# Fitting a helical minibinder to a bacterial chagasin-domain protein

The binder covers a patch of strands and connecting loops on a bacterial protein containing a proteinase inhibitor I42 (chagasin) domain. Valine, alanine, glycine and proline make up much of this surface, with charged side chains around it.

Target sequence: MAEINPIVVMGVAGKVVDLPVAQGPATGYSWVLDLPPGVVRVEDAPAKQSDSEKLLGASASGAMRVVAPKGNYRLTARLVRPWEPDNPATTMLIDLVIG

Starting binder, 71 residues: SSNYEEARAVLRAARKMKDYLVKNGDKNGELFKDAIEMVEKAIEYFKEEGKLDEELYDEFMELLDELKKAA

A model of the two together, with the target as the first chain:
């Protein structure tokens, strides 16, 4: 497995923070976000769309978003096939600093 | 358009945070205190931006009260 350097993400308590975790290129993979106590994933609003087909294609690739109280957190994002969670294609470490 | 959707999404997330804290407790009470502050800041931010209708404001205030009672 390749060595992973943490990415630092800054945010403010009470505001949504976009994580640098984007939809992977491979079909069948999902991001699994390991969240420490206090950090909660914010569900994205449906993408603005002229019809519902955009939701099926483009909006699924949006960034993951979180909200958290003031603090320093280590997040782990793993790109996995759901039936093989122990074999991630990619692992990303995020140091989330919330002021 | 969807002026209130962001605030509603944050409200849902903050409710999950409150449920977690109530269920699992909080070491030394620090996370409850910080969660209360976070909700207070969110209310301020969305109110200043005109992104809280009366229903959303009431729901945020209810959540804040729940956190304070549980802390």
């Amino acid at each position: 497995m390749a060595e992973i350097n943490p990415i630092v993400v800054m945010g403010v308590a009470g505001k949504v923070v976009d994580l640098p975790v984007a939809q992977g290129p491979a079909t069948g993979y999902s991001w699994v976000l390991d969240l420490p106590p206090g950090v909660v994933r914010v569900e994205d609003a449906p993408a603005k769309q002229s019809d519902s087909e955009k939701l099926l294609g483009a909006s699924a690739s949006g960034a993951m978003r979180v909200v958290a109280p003031k603090g320093n957190y280590r997040l782990t994002a793993r790109l996995v096939r759901p039936w093989e969670p122990d074999n991630p294609a990619t692992t990303m470490l995020i140091d989330l600093v919330i002021g | 358009s969807s002026n209130y959707e962001e605030a509603r999404a944050v409200l849902r997330a903050a409710r999950k945070m409150k449920d977690y804290l109530v269920k699992n407790g909080d070491k030394n009470g620090e996370l409850f205190k910080d969660a209360i502050e976070m909700v207070e800041k969110a209310i301020e931010y969305f109110k200043e931006e005109g992104k809280l209708d009366e229903e959303l404001y009431d729901e945020f205030m209810e959540l804040l009260d729940e956190l304070k009672k549980a802390a």

Two binder helices meet the target. Helix 1 lies against the target's V40, while helix 2 runs past its P37, P69 and G14 toward K15. Every structure and binding effect described here is computed rather than measured. Each candidate is made from the parent, the best design so far, and is compared with it. Swaps always refer to binder residues.

## 1. L31R and D34A

In helix 2, L31 rests on the target's P37, G38 and P69, and D34 also lies against P69. The candidate is a better predicted binder and becomes the parent.

R31 keeps only the P37 contact, and A34 stays on P69. In helix 1, E6 gains a hydrogen bond to the backbone of target V16, and V10 settles against target G14 and K15. Alanine favors a helix and may suit the nonpolar proline ring better than a carboxylate does, although the two swaps cannot be credited separately.

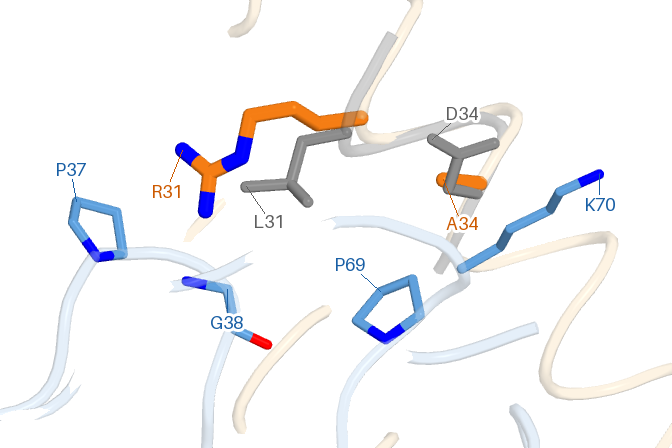
L31R and D34A near target P37, G38, P69 and K70, with old side chains gray, new ones orange and target residues blue. In every panel, a dashed line is a polar contact in that particular model; the description keeps to bonds found in a majority of the models.

## 2. Y20F and M38W

Y20, in helix 1, only grazes target P37, whereas M38, in helix 2, nestles among target A13, V67, A68 and P69. The modelled interaction gets much weaker, and the parent stays.

The candidate cannot be placed reliably on the target. Y20F removes just a hydroxyl, so the likelier culprit is a rigid indole in a space that flexible methionine fits.

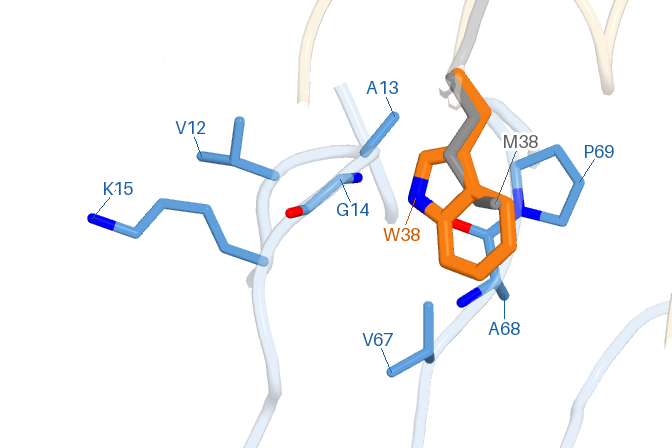
M38W, laid onto the parent's pose, with target V12 to K15 and V67 to P69.

## 3. Y20M and Y45N

Y20 again starts from its light touch on target P37, while Y45, in helix 2, lies against target V12 and K15. The pair is predicted to stabilize the complex, and both swaps pass into the new parent.

M20 has no lasting target contact and N45 merely brushes V12, but binder K41 gains a hydrogen bond to the backbone of target G99. Shedding two aromatic rings may let the helices seat more comfortably. The contacts alone do not establish why the pair helps.

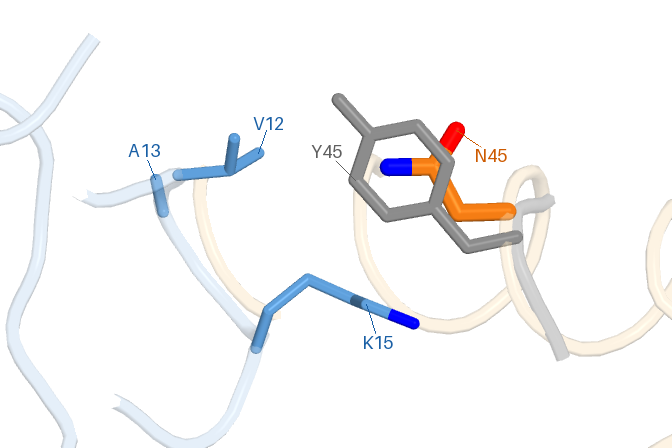
Y45N beside target V12, A13 and K15.

## 4. V10L and E49L

V10 sits against target G14 and K15, and E49, in helix 2, forms a salt bridge with that same lysine. This candidate is far inferior by the score and is dropped.

L10 reaches further, adding target V16 and V67, while L49 loses touch with the target. Binder E6 gives up its K15 salt bridge and V16 hydrogen bond, and replaces E5 as the partner of target R65. K15 thus loses both acidic partners, which may outweigh the added packing.

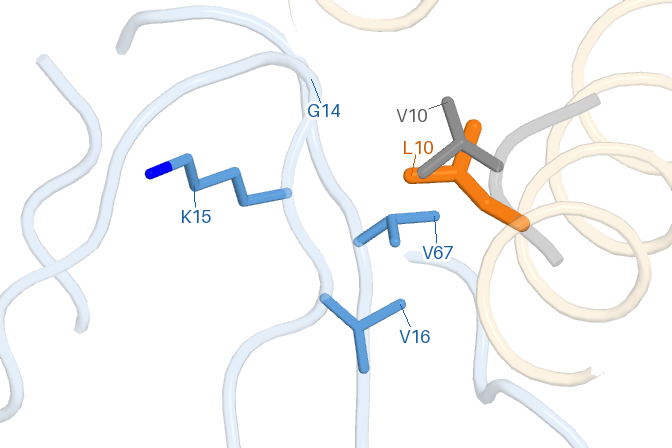
V10L among target G14, K15, V16 and V67.

## 5. E6P and F46H

E6 lies against target K15 and V16, with a salt bridge to the first and a backbone hydrogen bond to the second. F46, in helix 2, also leans on K15. Predicted binding is essentially unchanged, so the parent is kept.

P6 only skims V16, H46 maintains the K15 contact, and binder V10 picks up target V67. The polar contacts of E6 seem dispensable here, perhaps because E49 is still available to K15. Proline is also easier to accommodate near the start of a helix than in its middle.

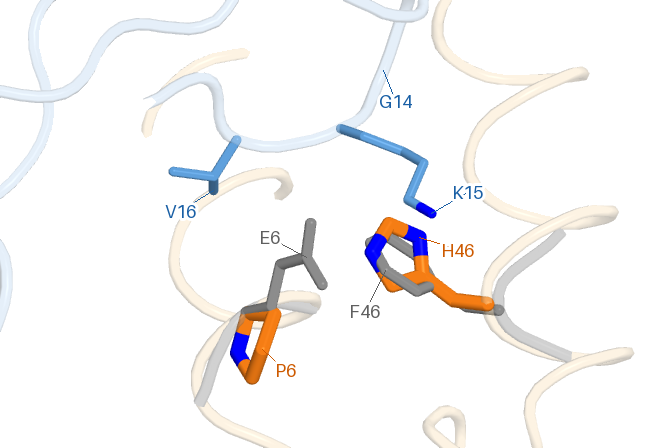
E6P and F46H around target G14, K15 and V16.

## 6. M20L and A42L

M20 makes no persistent target contact, and A42, in helix 2, sits directly against target G14. The result is a poorer predicted binder, which is set aside.

L20 grazes target V40, and L42 remains on G14. Binder N45 gains a hydrogen bond to the G14 backbone, but E5 loses target R65 and E6 loses its polar contacts. Because glycine has no side chain, a helix can approach it closely, and leucine may disturb that fit.

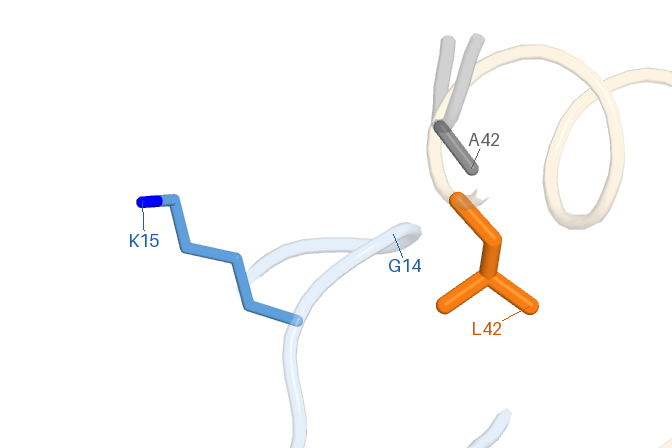
A42L next to target G14 and K15.

## 7. A42M and K51N

A42 contacts target G14, while K51, in a binder loop, holds its positive charge near that of target K15. Together the swaps are predicted to destabilize the complex, and neither is kept.

N51 removes the like-charge pairing, and M42 touches both G14 and V67. Yet binder E6 again leaves K15 and V16, turning to R65 in place of E5. A similar rearrangement with two different large residues suggests that position 42 has little spare room.

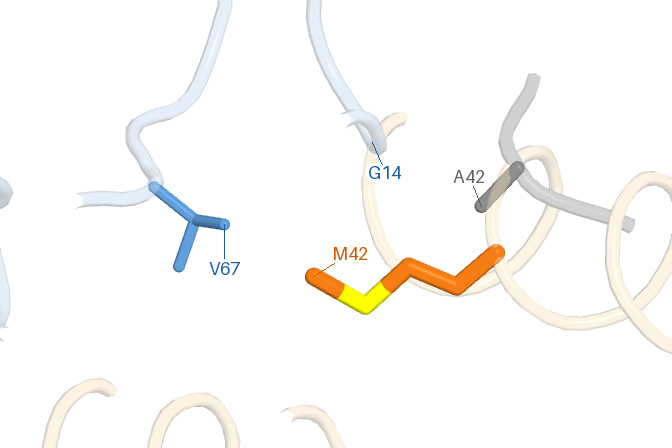
A42M with target G14 and V67.

## 8. V10Y and K41M

V10 rests on target G14 and K15, and K41, in helix 2, donates a hydrogen bond to the backbone of target G99. By the score, the candidate is greatly inferior, leaving the parent in place.

No trustworthy binding pose emerges. Methionine cannot supply the hydrogen bond, and tyrosine may be too large to lie against the G14 loop. This pair alone cannot separate the two explanations.

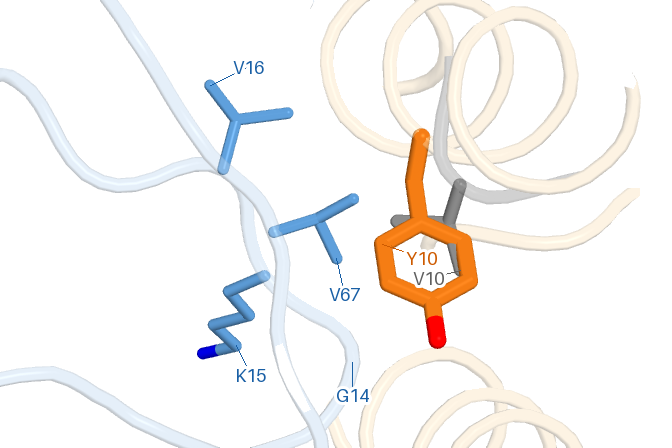
V10Y with target G14, K15, V16 and V67.

## 9. R31E and K41A

R31 lies along target P37, and K41 reaches the backbone of target G99. The modelled interaction weakens, so both swaps are discarded.

E31 makes only slight contact with P37, as A41 does with target A13. Packing also thins elsewhere: binder V10 leaves K15, and binder A13 and M17 leave V67. The shorter side chains may support the helices less well, though either swap could be responsible.

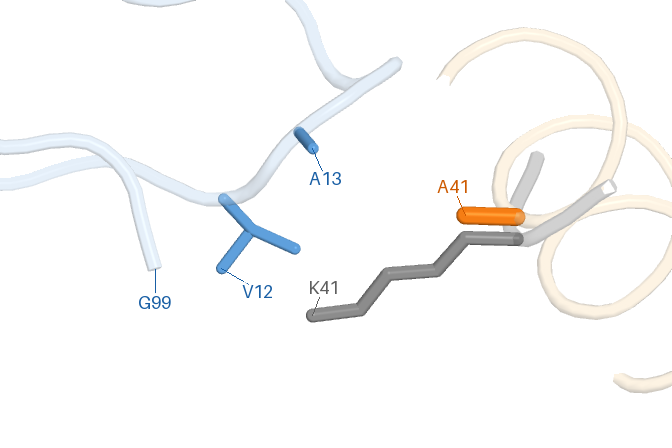
K41A near target V12, A13 and G99.

## 10. M17R and E49R

M17, in helix 1, spans target V40, V67, A68 and P69, while E49 pairs with target K15. The candidate is a much poorer predicted binder and goes no further.

The binder shifts on the target. R17 keeps V40 and hydrogen-bonds to the backbone of target V39, but abandons the rest of the nonpolar patch. R49 lies against K15, replacing attraction with probable repulsion, and binder E6 loses its salt bridge to that lysine as well.

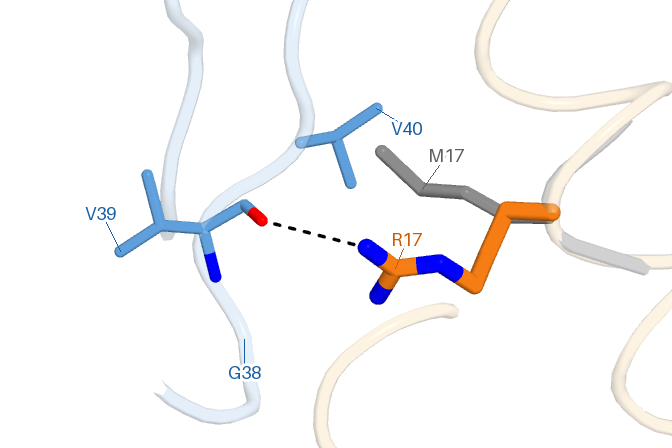
M17R with target G38, V39 and V40, the parent laid onto the new pose.

## 11. V10F and A34W

V10 contacts target G14 and K15, and A34 sits on target P69. A large destabilization of the complex is predicted, and the parent is retained.

The model finds no dependable placement. Either ring could obstruct a close approach, but all three enlargements of V10 have now accompanied large losses, suggesting a size limit there.

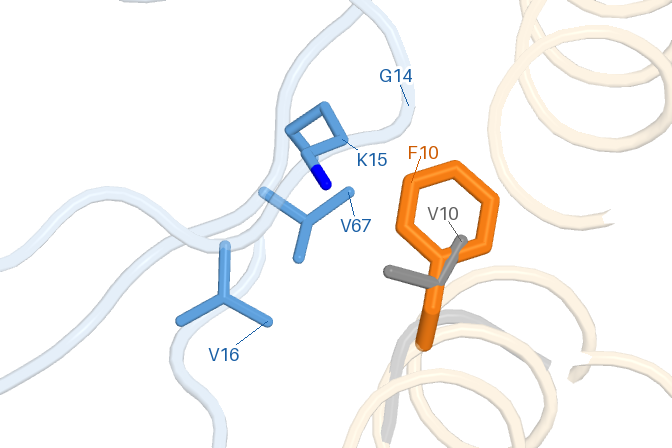
V10F, laid onto the parent's pose, with target G14, K15, V16 and V67.

## 12. M17E and A34P

M17 covers target V40, V67, A68 and P69, and A34 touches P69 from the other helix. The score barely moves, and the parent is not replaced.

The binder adopts a shifted pose in which E17 touches only V40 and P34 meets target G38. Binder V10 moves from G14 and K15 to V67, while binder A13 gains V42 and E37 gains P69. These contacts may offset the losses. Since a charge at 17 is tolerated here, the large loss in candidate 10 may owe more to E49R.

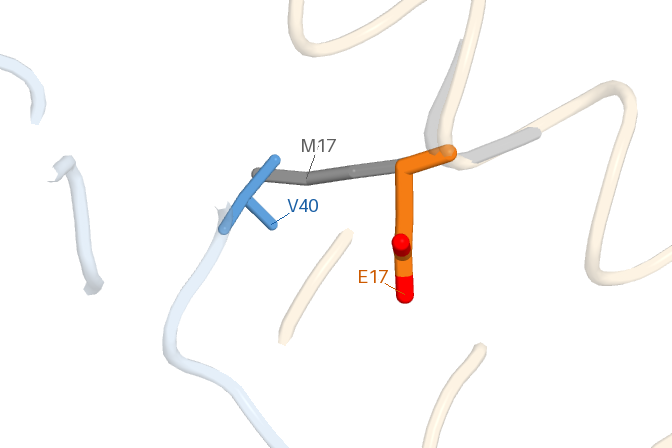
M17E against target V40, the parent laid onto the new pose.

## 13. E5K and K41E

E5, in helix 1, forms a salt bridge with target R65, and K41 hydrogen-bonds to target G99. With both charges reversed, the modelled interaction is about as strong as before, and the parent stays.

K5 has no regular target partner, and E41 just brushes target A13. Both original interactions appear expendable, as is common for polar contacts that compete with water. This points toward V10Y in candidate 8 and R31E in candidate 9 as the more costly swaps.

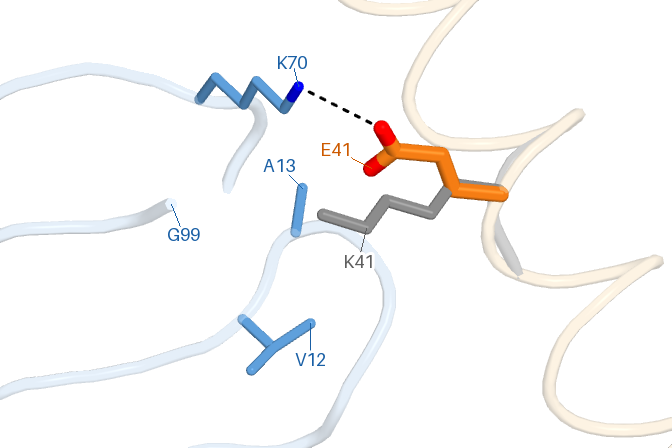
K41E with target V12, A13, K70 and G99.

## 14. R31Q and E49Q

R31 rests on target P37, and E49 offsets the charge of target K15. The candidate is inferior by the score and is not carried forward.

Q31 no longer holds P37, and Q49 scarcely reaches K15. Binder M17 also loses V67, and F46 loses K15. Glutamine is close to glutamate in size, so charge may be what matters at 49, although losing arginine's reach at 31 could contribute too.

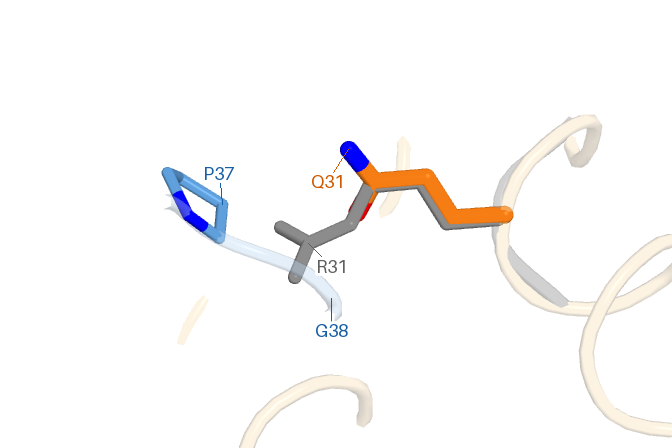
R31Q beside target P37 and G38.

## 15. E6P and F46Y

E6 makes its salt bridge to target K15 and its hydrogen bond to target V16, while F46 lies against K15. This is neither a better nor a poorer predicted binder, and the parent remains.

P6 lightly touches V16, Y46 skims G14, K15 and V16, and binder K41 loses its bond to G99. As in candidate 5, the interface seems to manage without E6 and to accept another ring at 46.

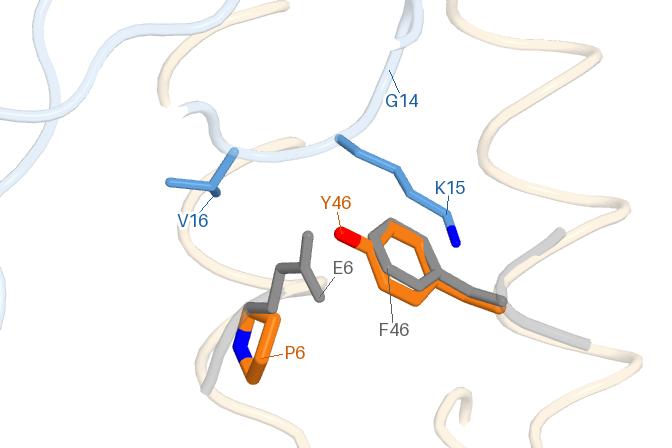
E6P and F46Y near target G14, K15 and V16.

## 16. A42P and E49K

A42 sits on target G14, and E49 is paired with target K15. The modelled interaction becomes far weaker, and the swaps are rejected.

There is no credible pose to inspect. Proline within helix 2 removes a backbone hydrogen bond and may bend it where it meets the target, while K49 would confront K15 with a like charge. Either could account for the loss.

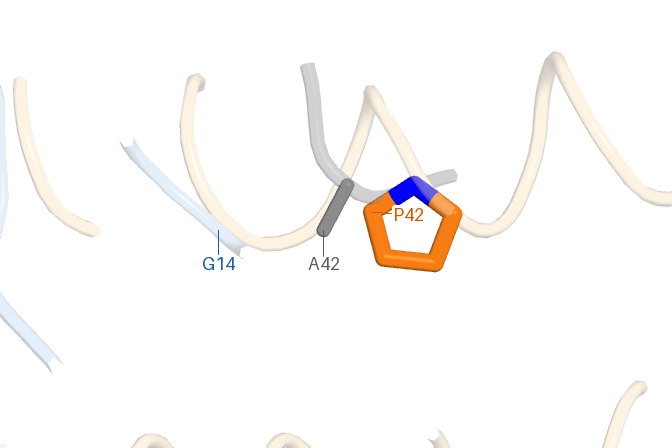
A42P with target G14.

## 17. A9S and K16L

In helix 1, A9 touches target V42 and K16 lies against target V40. Predicted stability is much the same, so the parent stands.

S9 and L16 preserve those contacts. Serine is nearly as small as alanine, and leucine probably provides the nonpolar surface that lysine's hydrocarbon stem already offered.

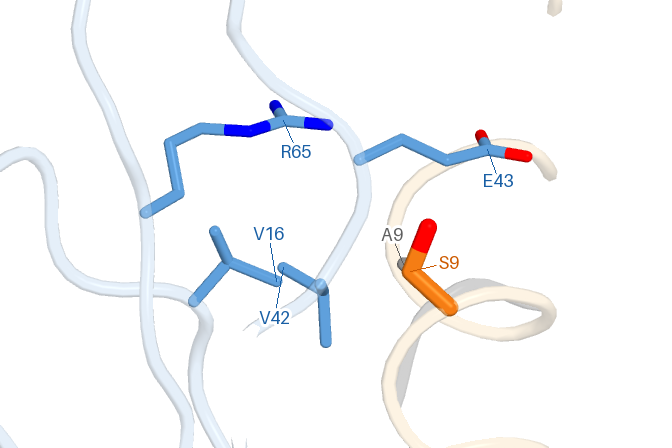
A9S with target V16, V42, E43 and R65.

## What the target wants from a binder

The best design overall is candidate 3, carrying Y20M, L31R, D34A and Y45N. It is a far better predicted binder than the starting design, and its interface is modelled with confidence.

Final binder: SSNYEEARAVLRAARKMKDMLVKNGDKNGERFKAAIEMVEKAIENFKEEGKLDEELYDEFMELLDELKKAA

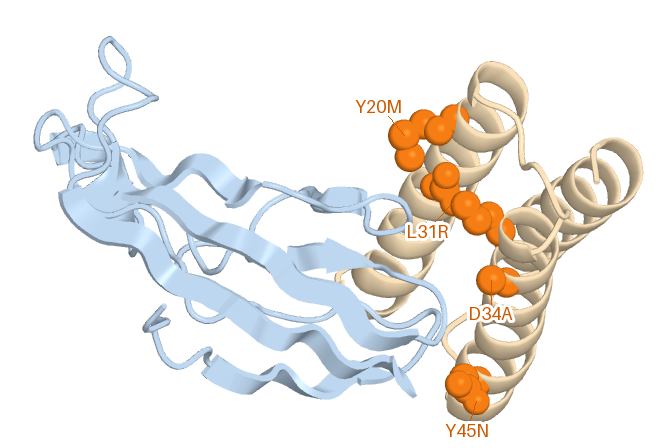
The final complex, with the target pale blue, the binder pale orange and side chains that differ from the start as orange spheres.

Because the swaps came in pairs, preferences at single positions are inferences. The predictions favor a close, largely nonpolar center, with binder A13, M17 and M38 covering the target's V40 and V67 to P69 region. Flexible methionine suits position 38, while 17 can accept glutamate in a shifted pose. Against target G14, they favor compact residues, valine at binder position 10 and alanine at 42.

Around this center, they favor an acid at binder position 49 for target K15, arginine at 31 along target P37, and a small residue at 34 on target P69. The best design also does without aromatic rings at 20 and 45. There is more freedom at binder positions 5, 6, 9, 16, 41 and 46, even where a swap removes a salt bridge or hydrogen bond.

The changes to avoid, by these predictions, are added bulk at binder positions 10 and 42, tryptophan at 34 or 38, proline at 42, and a neutral or positive residue at 49.